# Nanobody variants against Q08BA6

The target is the protein with UniProt accession Q08BA6.

Target sequence: ESEYEERRDAEARRVKSGIKQASIFTLEECARIEAKIDEVVAKADKGLYREHTVDRAPLRNKYFFGEGYTYGAQLEKRGPGQERLYSKGEVDDIPDWVHELVIDRLVTHGVIPEGFVNSAVINDYQPGGCIVSHVDPIHIFERPIVSVSFFSDSALCFGCKFLFKPIRVSEPVLHLPVRRGSVTVLSGYAADDITHCIRPQDIKERRAVIILRKTRADAPRLDS

Starting nanobody: EVQLVESGGGLVKPGGSLRLSCAASGRTFQMTAAAWFRQAPGKEREFVSAIFSGGSTTYADSVKGRFTISRDNAKNSLYLQMNSLRAEDTAVYYCAADHKIMFGYLPEEYDYWGQGTLVTVSS

A model of the two together, with the target as the first chain:
């Protein structure tokens, strides 16, 4: 029991060492960005984006901008390292408002250097939505992984195992708050060496996240 | 530089109310997390409540339902409405702020602190 608790606490500290958070976006800025997210949703519902920009799942839609990659059912082969970037032009460009309202603010606050971001994804959750335990693909993306939360508060859980039918999620090593308007930066152990998820019970209201990343120069791409 | 100044403390009878204010220089409360902590004689400083840049709030269990944190970004001010006050609420109340906040209830997360305002709940 004591040895188990010591190992769990040690892992929680290792995870924390790879996390930075900041409360940056004001209520007014959040409202402005949230209105733009609603515009993306409306445009996608009208079928006005490229095919690979929009990925739909129950209670969670994803909108890929700049760069997109094969995910979930899109994978041709299973196993680590099988994700591939779509060919250039297969997803829509990062909208100007993402640069102006989100990326530029992060650069101003020293979160990321100018010119770092070439991939933005919006995940839009309905109540009870989730994302299973995963690691953002190391062979596709550089670190850090930067995200900003909108609409409602939630939590990012580290080290959970997801079981299905029904959905059951083991206790996390770390249960990290992800609050509306806050920025979360994952690197080191937190980004590379442990999985993260969002549990259904942690999405009580509509929530969205904008995830900002840079693809690796050597990231594999689908055959062009 | 950020400077924080609390006011509104005083003597109040049990069951009474007080409203604490914290004025900040600059744009602290618009762009940061802000919190109230308190310290009773002979005790460690304890978390009371926090409000985050996007508007979410958290409360210590001992004050939930009795205290309300709020912020006025135009006046760059933080408030704590304290209702149904009890003798155990007697303490020096401090406001604190920082943008690098993970959990929000840990005093070591906050770099900027006021000097405190005394609240005494006594008959």
């Amino acid at each position: 029991e004591s040895e188990y608790e010591e190992r769990r606490d040690a892992e929680a500290r290792r995870v924390k060492s790879g996390i930075k958070q900041a409360s940056i976006f004001t209520l007014e800025e959040c409202a402005r960005i949230e209105a733009k997210i609603d515009e993306v949703v409306a445009k996608a519902d009208k079928g006005l984006y490229r095919e690979h920009t929009v990925d739909r799942a129950p209670l969670r839609n994803k909108y890929f901008f700049g760069e997109g990659y094969t995910y979930g059912a899109q994978l041709e082969k299973r196993g680590p390292g099988q994700e591939r970037l779509y060919s250039k032009g297969e997803v829509d460009d990062i909208p100007d408002w993402v640069h102006e309202l989100v990326i530029d603010r992060l650069v101003t606050h020293g979160v990321i250097p100018e010119g770092f971001v070439n991939s933005a994804v919006i995940n839009d959750y309905q109540p009870g939505g989730c994302i299973v335990s995963h690691v953002d693909p190391i062979h596709i993306f550089e670190r850090p992984i930067v995200s900003v939360s909108f609409f409602s508060d939630s939590a990012l859980c580290f080290g959970c195992k997801f079981l299905f039918k029904p959905i059951r999620v083991s206790e996390p090593v770390l249960h990290l708050p992800v609050r509306r308007g806050s920025v979360t930066v994952l690197s080191g152990y937190a980004a590379d060496d442990i999985t993260h998820c969002i549990r259904p019970q942690d999405i009580k209201e509509r929530r969205a996240v904008i995830i900002l990343r840079k693809t690796r120069a050597d990231a594999p791409r689908l055959d062009s | 530089e950020v400077q924080l100044v609390e006011s509104g403390g005083g003597l109040v009878k049990p069951g009474g109310s007080l409203r604490l204010s914290c004025a900040a220089s600059g744009r602290t409360f618009q762009m940061t997390a802000a919190a109230w902590f308190r310290q009773a004689p002979g005790k460690e400083r304890e978390f009371v409540s926090a409000i985050f840049s996007g508007g979410s709030t958290t409360y210590a269990d001992s004050v939930k339902g009795r205290f309300t944190i709020s912020r006025d970004n135009a006046k760059n001010s933080l408030y704590l409405q304290m209702n149904s006050l009890r003798a155990e609420d007697t303490a020096v109340y401090y406001c604190a702020a920082d943008h690098k906040i993970m959990f929000g209830y840990l005093p070591e997360e906050y770099d900027y602190w006021g000097q405190g305002t005394l609240v005494t709940v006594s008959s």

Every structure and binding outcome here comes from computation rather than experiment.

## Design 1: Ser53→Phe, Met102→Tyr, Phe103→His

Binder Ser53 hydrogen-bonds to target Ser23, Ile24, Phe25 and Leu27. Met102 rests against target Ile19 and Leu176, and Phe103 against target Lys16 and Pro177.

Predicted binding after these changes is far worse than that of the starting nanobody, which remains the working design. No reliable pose emerges. Phenylalanine may disrupt the serine's hydrogen-bond network, but the three effects cannot be separated.

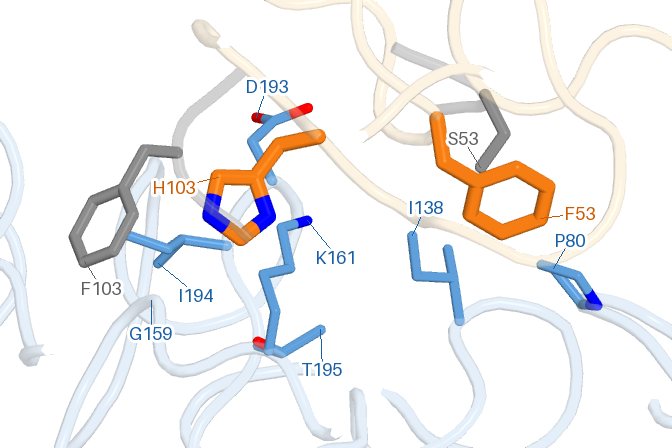
Phe103→His and Ser53→Phe overlaid near target Ile138, Lys161 and Asp193, with old side chains gray, new ones orange and target residues blue. In every panel, a dashed line is a polar contact in that particular model; the description keeps to bonds found in a majority of the models.

## Design 2: Met31→Phe, Thr32→Asn, Ser53→Val

Met31 grazes target residues including Ile24, Arg105 and His109. Thr32 brushes target Ser23, a hydrogen-bond partner of binder Ser53.

With these changes in place, modelled binding is probably weaker, so the working design stands. The nanobody sits differently, and none of the new residues holds a lasting contact. Losing the serine hydroxyl may contribute.

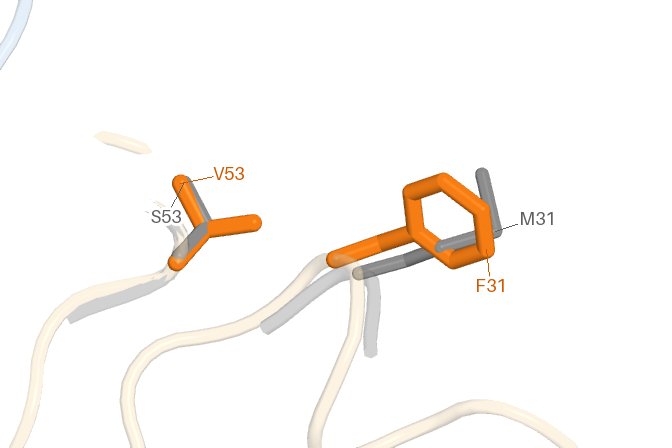
Ser53→Val and Met31→Phe overlaid, with no target residues drawn.

## Design 3: Gln30→Ser, Ile101→Val, Phe103→Tyr

Gln30 lies against target Thr26, and Ile101 skims target Gln21. Phe103 contacts target Lys16 and Pro177, with a backbone hydrogen bond to target Arg179.

These changes are expected to raise affinity, and all three enter the working design. Tyr103 keeps the target Pro177 and Arg179 contacts, Ser30 and Val101 touch only lightly, and binder Met31 settles against target Ile24. The contacts do not clearly explain the gain.

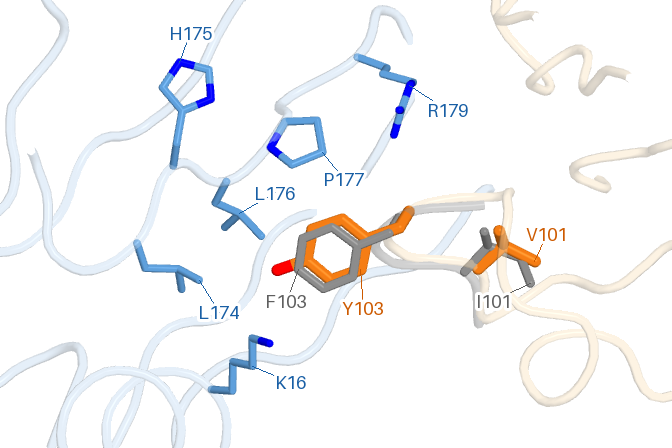
Phe103→Tyr and Ile101→Val with target Lys16, Leu176, Pro177 and Arg179.

## Design 4: Ser53→Leu, Ser56→Tyr

Ser53 hydrogen-bonds to the target backbone at Phe25 and Leu27, and Ser56 to target Asp153.

Placed in the working design, the pair shifts predicted binding very unfavorably and is dropped. In an altered pose, Leu53 makes only a backbone hydrogen bond to target Ser23, while Tyr56 leans on target Leu27 and Arg179. Bulk seems a poor substitute for the serines' short polar contacts.

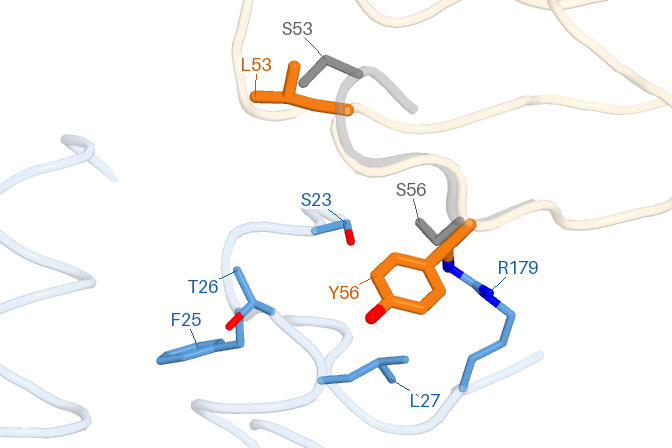
Ser53→Leu and Ser56→Tyr overlaid near target Ser23, Phe25, Leu27 and Arg179.

## Design 5: Gly54→Ser

The backbone of Gly54, in CDR2, hydrogen-bonds to target Arg180.

Introduced alone, this change produces a large loss in computed binding and is discarded. The complex cannot be modelled with confidence. The loop may need a backbone shape or a close fit that glycine allows.

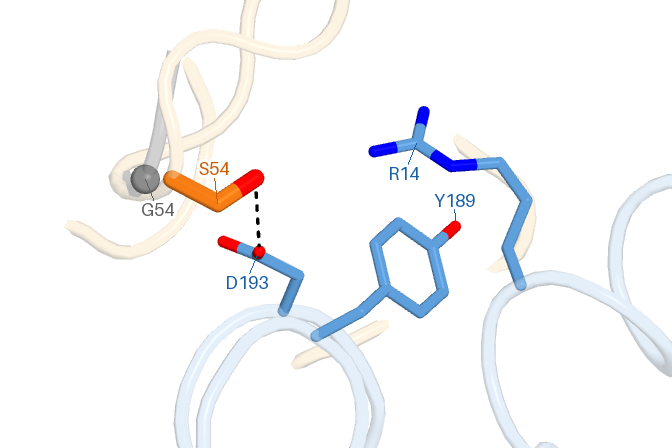
Gly54→Ser overlaid near target Arg14, Tyr189 and Asp193.

## Design 6: Met31→Glu, Lys100→Trp

Met31 sits against target Ile24 and His109, while Lys100 only grazes target Gln21 and Ala22.

Predicted binding after these changes is better than that of the working design, and both are kept. Glu31 forms a salt bridge with target Arg105 and a hydrogen bond with target His109, despite the nearby negative charge of target Glu29. Trp100 covers target Lys20, Gln21, Ala22 and Val111. The gain could come from charge pairing with the helix, the broad ring lying on the strand, or both.

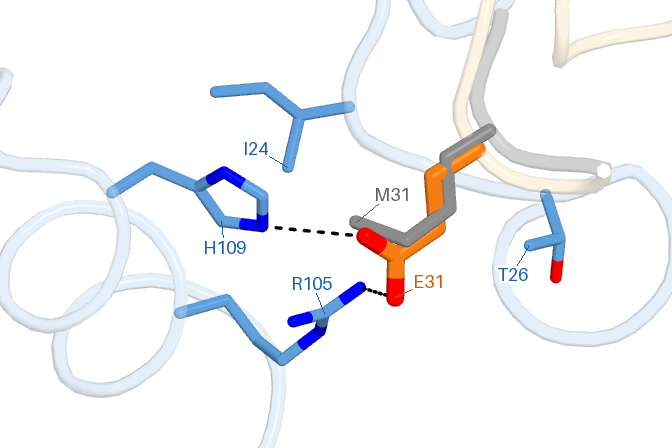
Met31→Glu with target Ile24, Thr26, Arg105 and His109.

## Design 7: Glu31→Met, Gly55→Ala

Glu31 engages target Arg105 and His109, and Gly55 lightly touches target Leu27.

With this pair in place, modelled binding is far weaker, and neither change is kept. No dependable pose appears. Methionine cannot form the salt bridge, and alanine may also strain CDR2.

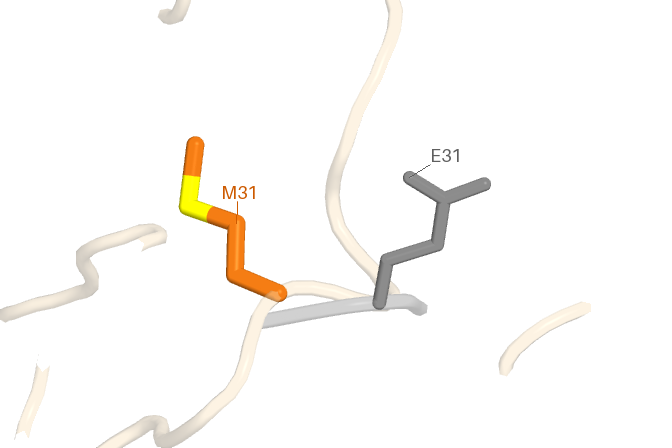
Glu31→Met overlaid, with no target residues drawn.

## Design 8: Glu31→Met, Tyr103→His

Glu31 pairs with target Arg105, and Tyr103 rests on target Pro177.

These changes are expected to lower affinity sharply, so the working design stays. The pose is uncertain. Besides the missing charge, a smaller, more polar ring may suit the proline less well.

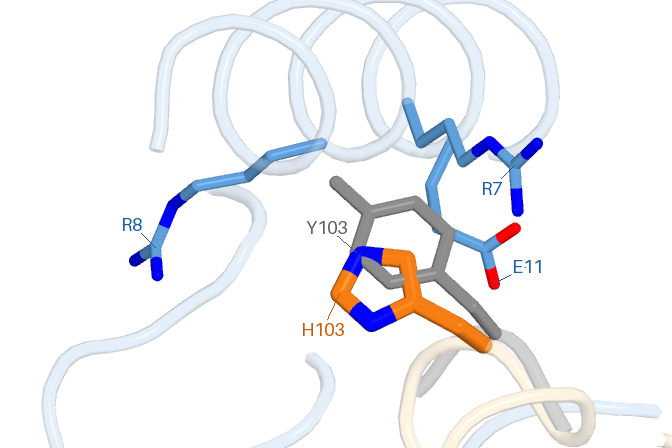
Tyr103→His overlaid near target Arg7, Arg8 and Glu11.

## Design 9: Glu31→Met, Thr58→Asn

Glu31 holds target Arg105 and His109, whereas Thr58 has no persistent target contact.

Placed in the working design, the pair shifts computed binding strongly for the worse and is rejected. There is no reliable pose to inspect. Losing glutamate is the simpler explanation, although earlier designs dock with Met31 and Asn58 may act indirectly.

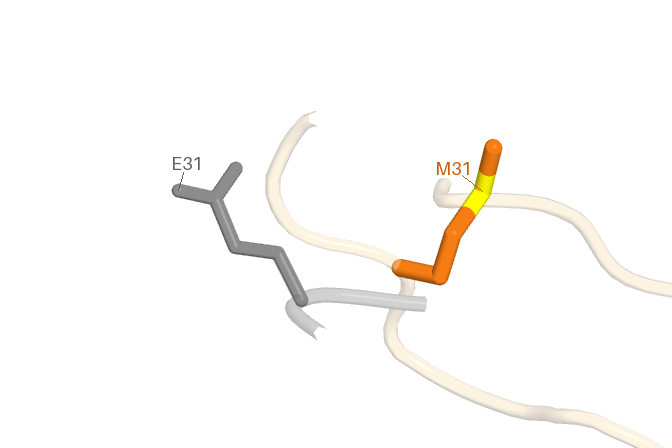
An overlay of Glu31→Met, shown without target residues.

## Design 10: Glu31→Met, Gly55→Arg

Glu31 bridges to target Arg105, and Gly55 skims target Leu27.

Together the changes produce a large loss in predicted binding and are set aside. Placement is again uncertain. Arginine may crowd CDR2, but four losses sharing Glu31→Met suggest that the glutamate matters, though none isolates it.

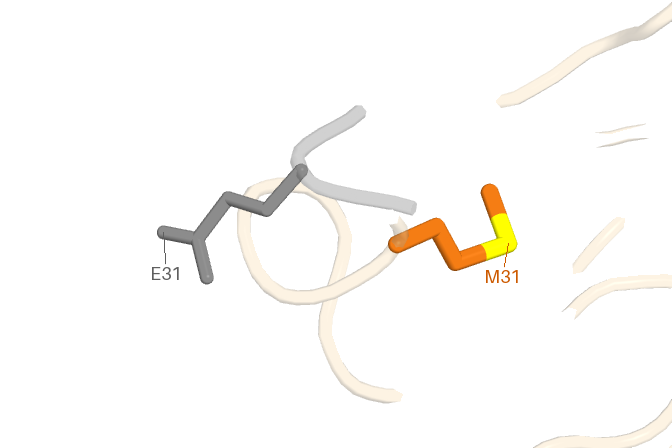
Glu31→Met in the superposed binders, with no target residues drawn.

## Design 11: Thr32→Tyr, Phe52→Trp

Thr32 brushes target Ser23, and Phe52 lies against target Arg179.

Modelled binding after these changes is better, and both join the working design. Tyr32 and Trp52 keep the same partners. Binder Glu31 gains a backbone hydrogen bond to target Ser23, while binder Trp100 loses target Val111. The larger ring may interact better with arginine's positive charge, though Tyr32 could also contribute.

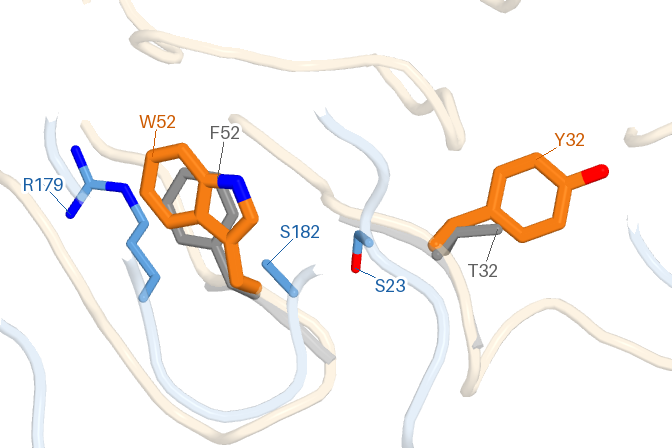
Phe52→Trp and Thr32→Tyr with target Ser23, Arg179 and Ser182.

## Design 12: Trp52→Glu, Thr58→Glu

Trp52 presses against target Arg179, which binder Thr58 just reaches.

With both glutamates in place, predicted binding is far weaker, and the working design is retained. No trustworthy pose results. This arginine may be better served by an aromatic face than by added negative charge.

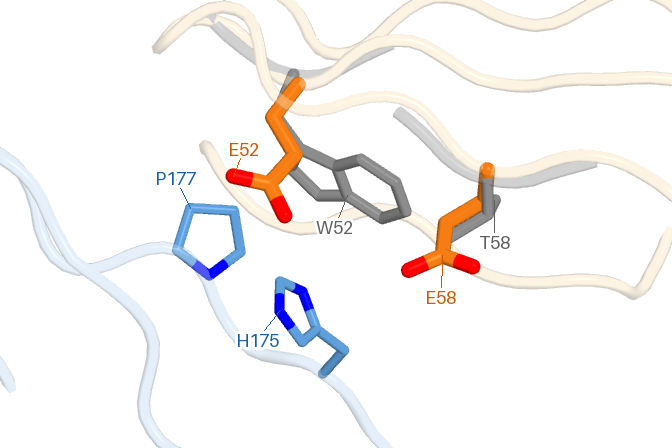
Trp52→Glu and Thr58→Glu overlaid near target His175 and Pro177.

## Design 13: Trp100→Ser, Met102→His

Trp100 spans target Lys20 to Ala22, and Met102 contacts target Ile19, Gln21 and Leu176.

The pair is expected to lower affinity greatly and is not kept. The pose is unresolved. Smaller or more polar side chains probably sacrifice CDR3's nonpolar packing against these strands.

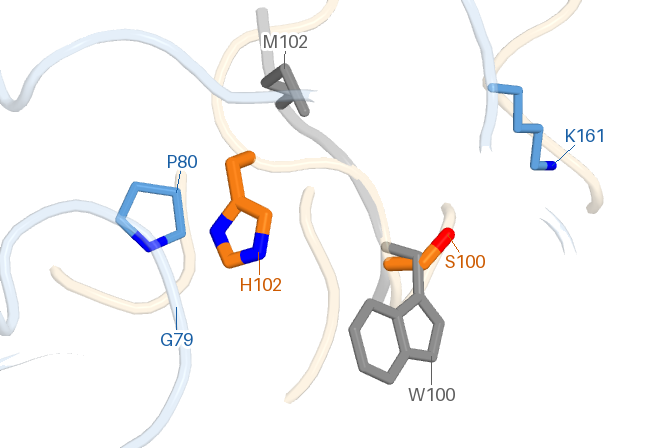
Met102→His and Trp100→Ser overlaid near target Gly79, Pro80 and Lys161.

## Design 14: Glu31→Leu, Tyr103→Arg

Glu31 contacts target Ser23, Ile24, Arg105 and His109, while Tyr103 rests on target Pro177.

Placed in the working design, these changes shift predicted binding very unfavorably and are dropped. Leu31 keeps target Ser23 and Ile24 but loses both bonds to the helix. Arg103 leaves the proline and brings positive charge near target Lys16. Lost attraction and new repulsion may both contribute.

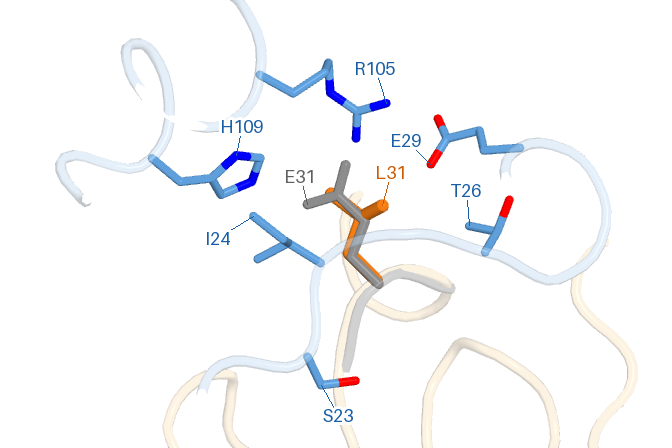
Glu31→Leu with target Ser23, Ile24, Glu29, Arg105 and His109.

## The final design

Design 11 is the best overall, with predicted binding far better than the start. It carries Gln30→Ser, Met31→Glu, Thr32→Tyr, Phe52→Trp, Lys100→Trp, Ile101→Val and Phe103→Tyr.

Final sequence: EVQLVESGGGLVKPGGSLRLSCAASGRTFSEYAAAWFRQAPGKEREFVSAIWSGGSTTYADSVKGRFTISRDNAKNSLYLQMNSLRAEDTAVYYCAADHWVMYGYLPEEYDYWGQGTLVTVSS

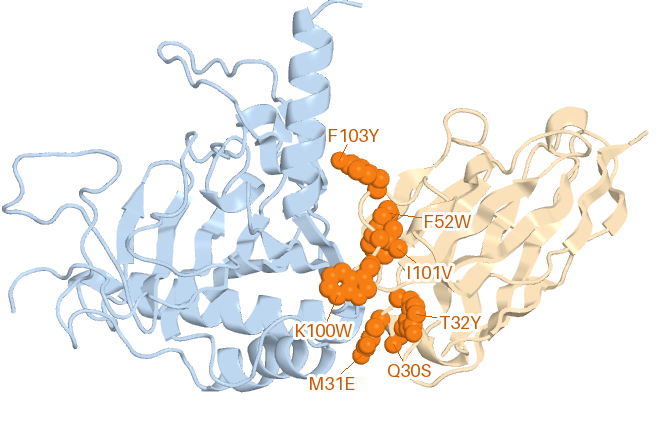
The final complex, with the target pale blue, the binder pale orange and side chains that differ from the start as orange spheres.

## What this target wants

In CDR1, the predictions favor an acidic residue at binder position 31, facing target Arg105 and His109. In CDR2, they favor a large aromatic at 52 against target Arg179, followed by small residues: Ser53 bonding to the target stretch from Ser23 to Leu27, Gly54 to target Arg180, and Ser56 to target Asp153.

In CDR3, they favor Trp100 over target Lys20 to Ala22, nonpolar Met102 against target Ile19 and Leu176, and an aromatic such as Tyr103 on target Pro177. Binder His99 hydrogen-bonds to target Ser23 but is never varied.

The predictions disfavor added bulk at binder positions 53 to 56, loss of the charge at 31, acids at 52 and 58, small or polar replacements at 100 and 102, and histidine or arginine at 103. Only Gly54→Ser is tested alone, so the other preferences are inferred from combined changes.